Side chains at the interface of a YdeI-family minibinder

The target is the Actinomycetota protein annotated as Bacteriocin-protection, YdeI or OmpD-Associated.

Target sequence: MTTSPQDELVLPDAAAWRAWLDEHEDDCPEGVWLVLARKGRPAPTTLNRADALDEALCSGWIDAQALSRDADTSLQRYCPRRARSIWSVRNRDIVARLTAEGRMRPRGQAEIDRAKADGRWDAAYAGPATVQVPDELAAALAASPRATLAWGNLTSQNRFAILHRITNLKRPESRTRNVEKFVAMLERGETVHPQRRPLLEP

Starting minibinder: MDLSYFEALMEKKFGDHAAVKERIRELFDLLRAAQSRSEGEAAVNFFLMVLLEAGPPNVSDDDLLDFFQELLRHVRRVAQ

All structures and binding effects here are computed predictions, and experiments could tell a different story.

What happens when the binder takes M to Q at position 49 and D to I at position 62? In the starting design, M49 lies along target strand residues D63 to A66, and D62 touches target R38. The pair is predicted to be very harmful, leaving no reliable binding pose. Lost nonpolar packing could be responsible, but the substitutions cannot be separated. The start remains the template, the running best on which each variant is built and judged.

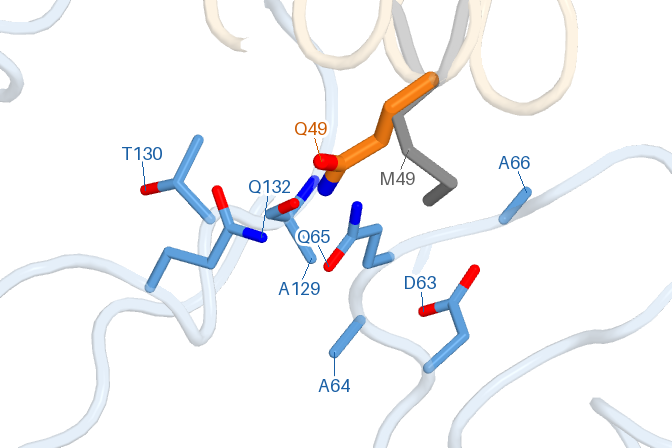
M to Q at position 49 beside target D63 to A66, with the old side chain gray, the new one orange and the target blue. These views use one predicted model apiece and draw its polar contacts as dashes; the discussion ignores those that don't recur across predictions.

How about E to Q at position 26? Binder E26 hydrogen bonds to the backbone of target S156 and Q157. The prediction is severe harm, with no dependable complex. Backbone amides at the start of a helix welcome a negative charge, which this template may rely on.

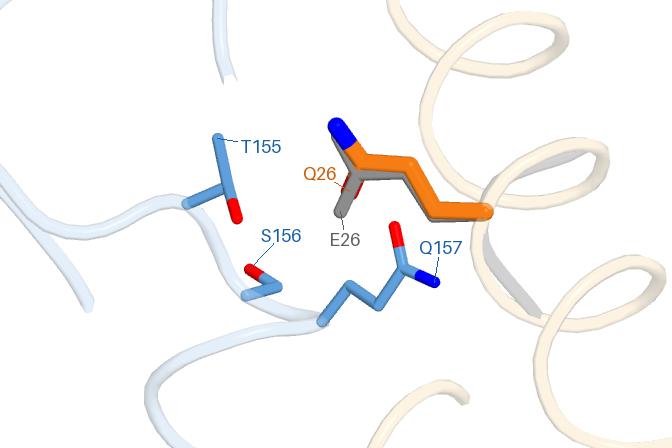
E to Q at position 26 near target S156 and Q157.

What follows from M to A at position 49 with L to D at position 52? Binder M49 covers the target strand, while L52 rests against target R49. This variant is predicted to be very harmful and cannot be placed with confidence. Both substitutions remove hydrophobic surface, a plausible cause.

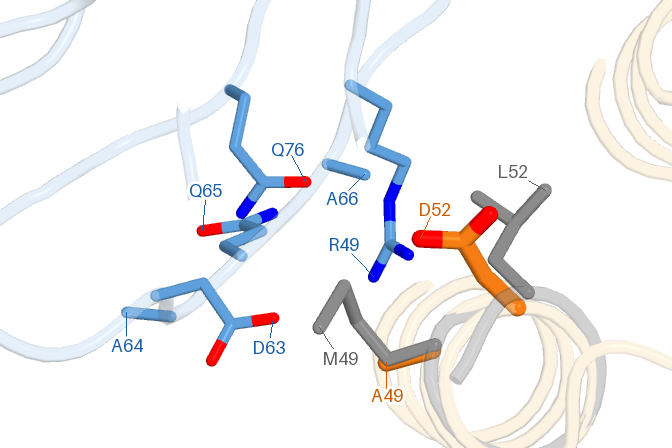
M to A at position 49 and L to D at position 52, near target R49 and Q65.

Does L to I at position 65 matter? Binder L65 touches target R38 and S74. The swap is predicted to be harmless but no better, so the template stays. Isoleucine meets target L67 and S68 instead, apparently an even trade.

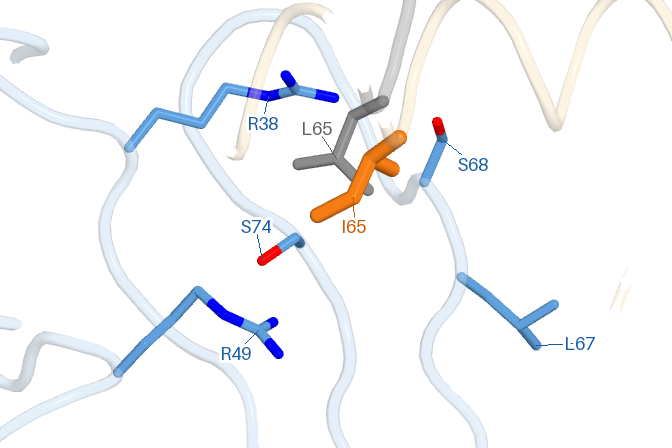
L to I at position 65 among target R38, L67 and S68.

What does Q to T at position 69 do? Binder Q69 leans on target S68. This substitution is predicted to be helpful and joins the template. Threonine hydrogen bonds to both the backbone and side chain of S68, suggesting that a short hydroxyl-bearing residue suits this strand. Elsewhere, binder D61 gains a salt bridge to target R49.

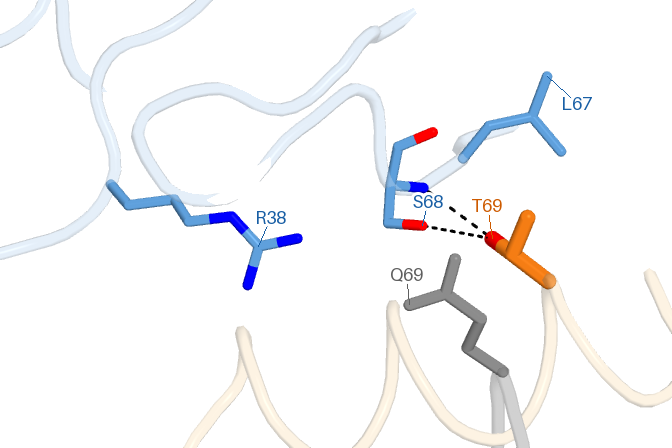
Q to T at position 69 beside target S68.

How does the binder respond to N to T at position 45 with F to M at position 46? Its N45 grazes target Q65, and F46 nestles against target V131, S156 and F160. The combination is predicted to be very harmful, and no trustworthy pose emerges. Losing the aromatic ring seems the likelier cause, though neither substitution is tested alone.

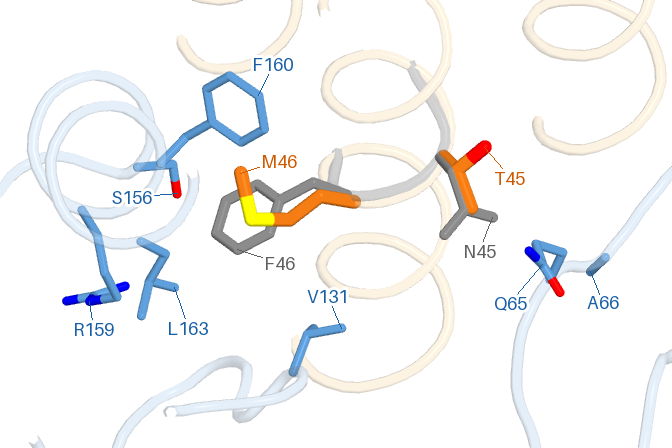
N to T at position 45 and F to M at position 46, near target Q65 and F160.

What about E to N at position 26 and E to M at position 53? Binder E26 bonds to the target backbone at S156 and Q157, and E53 forms a salt bridge with target R90. Great harm is predicted, with the binder's placement uncertain. Either missing carboxylate could contribute.

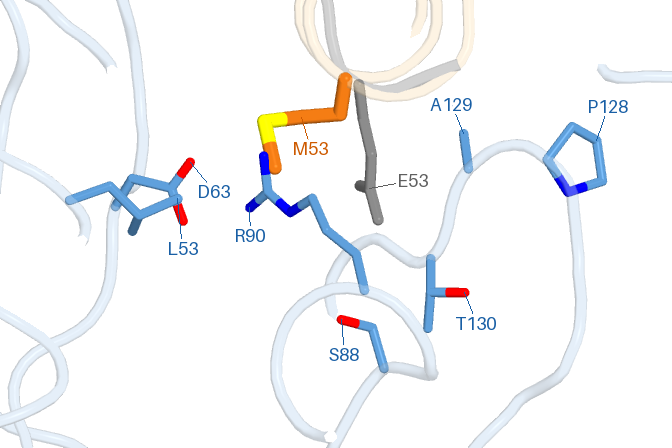
E to M at position 53 near target S88 and R90.

What is the effect of D to S at position 61? Binder D61 pairs with target R49. This single substitution is predicted to be very harmful, giving no credible complex. Serine is short and neutral, so the lost salt bridge is the likely explanation.

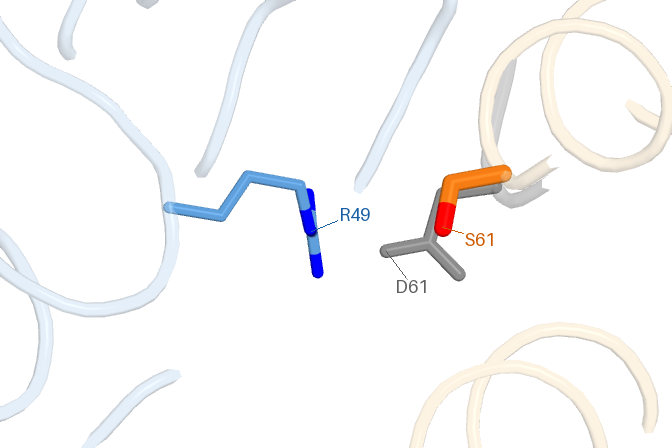
D to S at position 61 beside target R49.

How does F to W at position 47 fare? Binder F47 sits against target S156. The larger ring is predicted to be harmless, without earning a place in the template. It reaches target Q157 and F160, but binder E26 and L30 lose contact with Q157, perhaps cancelling any benefit.

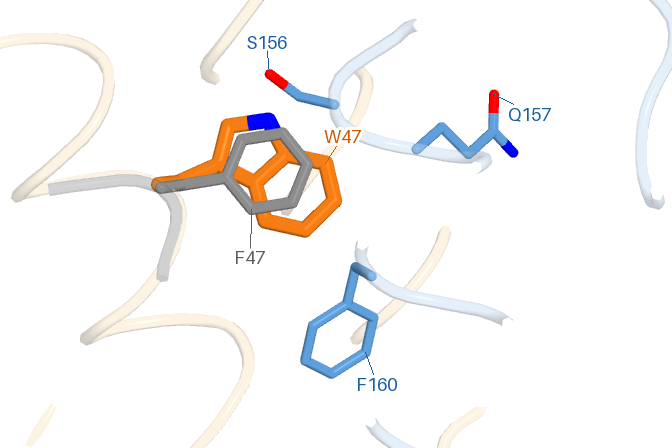
F to W at position 47 near target S156, Q157 and F160.

And A to L at position 42? Binder A42 touches target F160. The predicted effect is neutral, and the template keeps alanine. Leucine meets the same ring, so its extra bulk seems to add little.

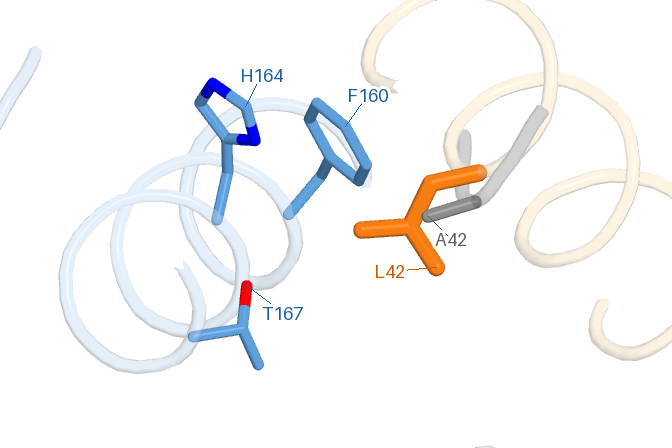
A to L at position 42 near target F160 and H164.

What does E to Q at position 26 do now that the template carries T69? Binder E26 still bonds to the backbone of target S156 and Q157. Here the substitution is predicted to be harmless, though it is not kept. Glutamine retains the Q157 bond, and binder R23 picks up S156. Firmer anchoring elsewhere may make the charge dispensable.

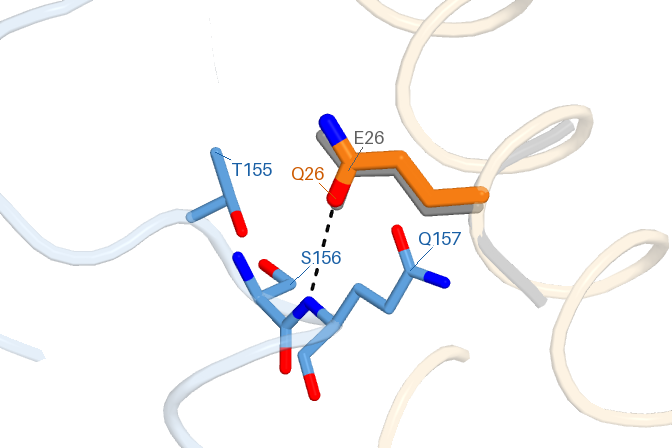
E to Q at position 26 beside target T155 to Q157.

What if E to Q at position 26 comes with L to F at position 30? Alongside binder E26 and its backbone bonds, L30 contacts target Q157 and F160. Together they are predicted to be helpful, and both enter the template. Binder Q26 stays on Q157, while F30 spans target F160, A161 and H193. Since glutamine alone changes little, the ring's wider reach probably supplies the gain.

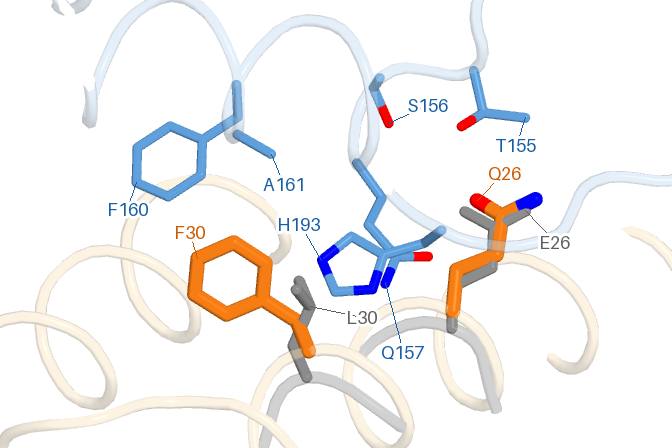
E to Q at position 26 and L to F at position 30, near target Q157, F160 and H193.

Where do Q to L at position 26 and F to Q at position 30 lead? Binder Q26 hydrogen bonds with target Q157, and F30 covers target F160, A161 and H193. This variant is predicted to be harmful. Leucine touches Q157 without the bond, and the new glutamine bonds to H193 but leaves F160 and A161. That polar contact apparently cannot repay the losses.

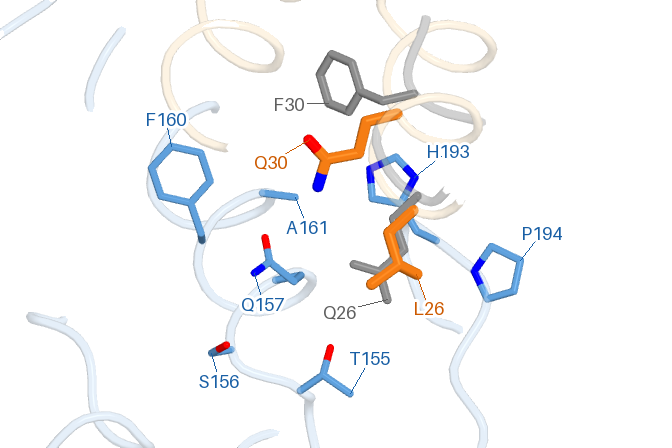
Q to L at position 26 and F to Q at position 30, near target Q157 and H193.

What comes of E to Q at position 53 with D to Y at position 66? These binder acids form salt bridges with target R90 and R38, respectively, and E53 also bonds to target S88. Replacing both is predicted to be very harmful, with no convincing pose. Leaving the arginines without their partners is a reasonable explanation.

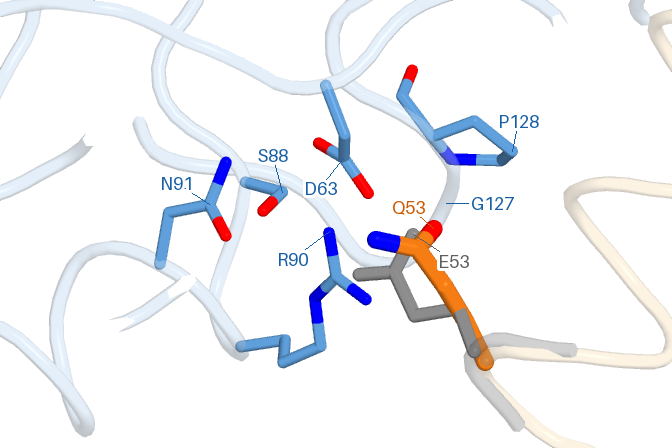
E to Q at position 53 beside target S88 and R90.

How do N to S at position 45 and R to L at position 76 compare with the template? Binder N45 contacts target Q65, and R76 touches target T3. The predicted harm is large, and the binding arrangement becomes unreliable. These modest contacts do not readily explain why.

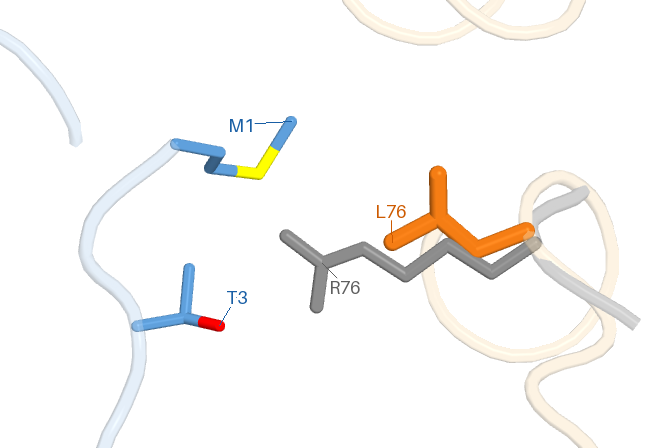
R to L at position 76 near target M1 and T3.

What does L to I at position 65 do in the present template? Binder L65 now lies against target A66, L67 and S68. This time the substitution is predicted to be helpful and is carried forward. Isoleucine has the same neighbors, so the contacts leave the gain unexplained, although its branching may fit the strand better in this setting.

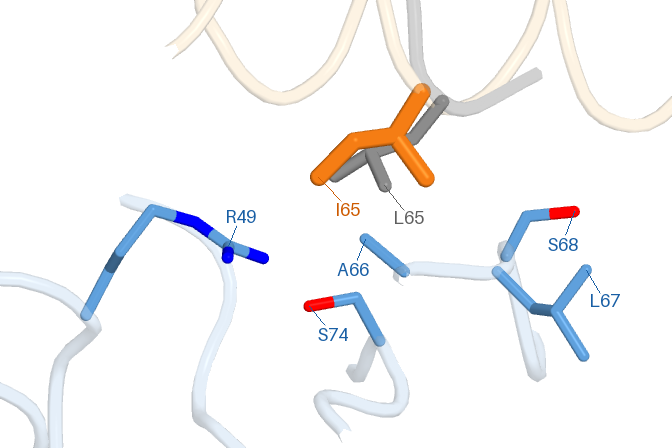
L to I at position 65 along target A66, L67 and S68.

What happens with E to Y at position 53? Binder E53 engages target S88 and R90. Tyrosine is predicted to be very harmful. It touches target L53, D63 and R90 and hydrogen bonds to D63, but the salt bridge and S88 bond are gone, and binder M49 loses target Q65. Charge pairing probably matters more here than added surface.

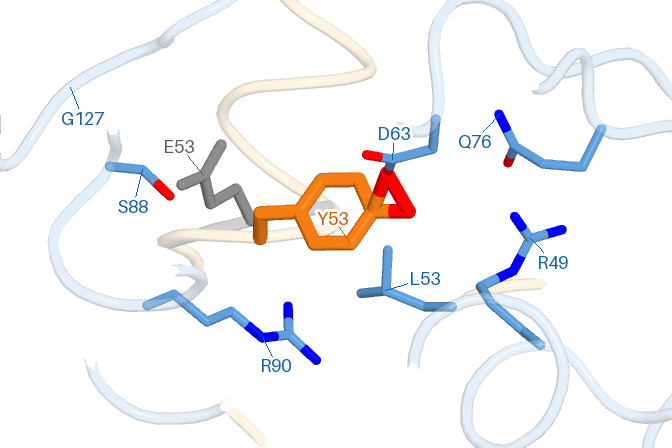
E to Y at position 53 among target L53, D63 and R90.

What about R to E at position 23 with F to V at position 30? Binder R23 only brushes target S156, while F30 rests on target F160, A161 and H193. The pair is predicted to be helpful, and both are kept. Glutamate hydrogen bonds to S156, valine contacts target Q157 and F160, and binder Q26 gains a bond to the S156 backbone. An acid may suit the start of this target helix, but neither substitution can be credited alone.

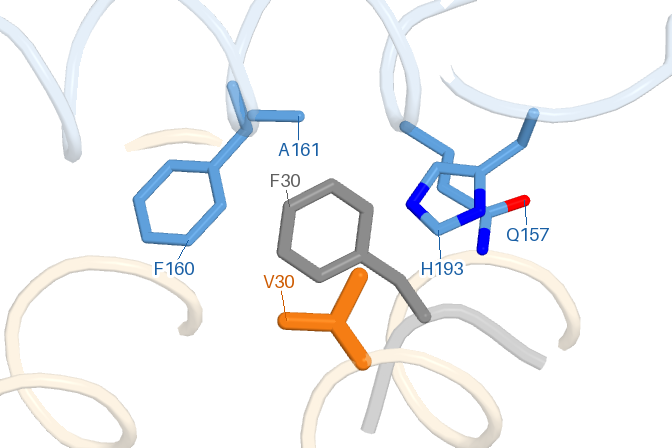
F to V at position 30 near target Q157 and F160.

That variant is the best overall. It carries E23, Q26, V30, I65 and T69, has a confidently modelled interface, and is predicted to be far better than the start.

Final minibinder: MDLSYFEALMEKKFGDHAAVKEEIRQLFDVLRAAQSRSEGEAAVNFFLMVLLEAGPPNVSDDDLIDFFTELLRHVRRVAQ

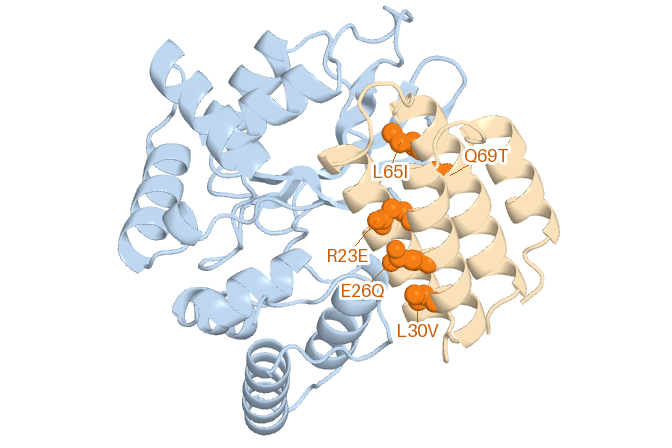
The final complex, with the target pale blue, the binder pale orange and side chains that differ from the start as orange spheres.

The predictions favor a binder that covers two patches with nonpolar side chains. Around target F160, that means aromatic F46 on the binder, supported by A42, A43 and a hydrophobic residue at position 30. Along the target strand from D63 to S68, it means binder M49 and I65, with the short, polar T69 adding a hydrogen bond.

Around these patches, the predictions favor acids at binder positions 53, 61 and 66, facing target R90, R49 and R38, and hydrogen-bonding residues at 23 and 26 for target S156 and Q157. The clearest things to avoid are serine at 61 and tyrosine at 53, each of which removes a salt bridge. Replacing binder M49 or F46 also looks risky, though that evidence comes from paired substitutions, and extra bulk at 42 or 47 brings no predicted gain. Positions 26 and 65 show that a substitution's effect can shift as the template changes.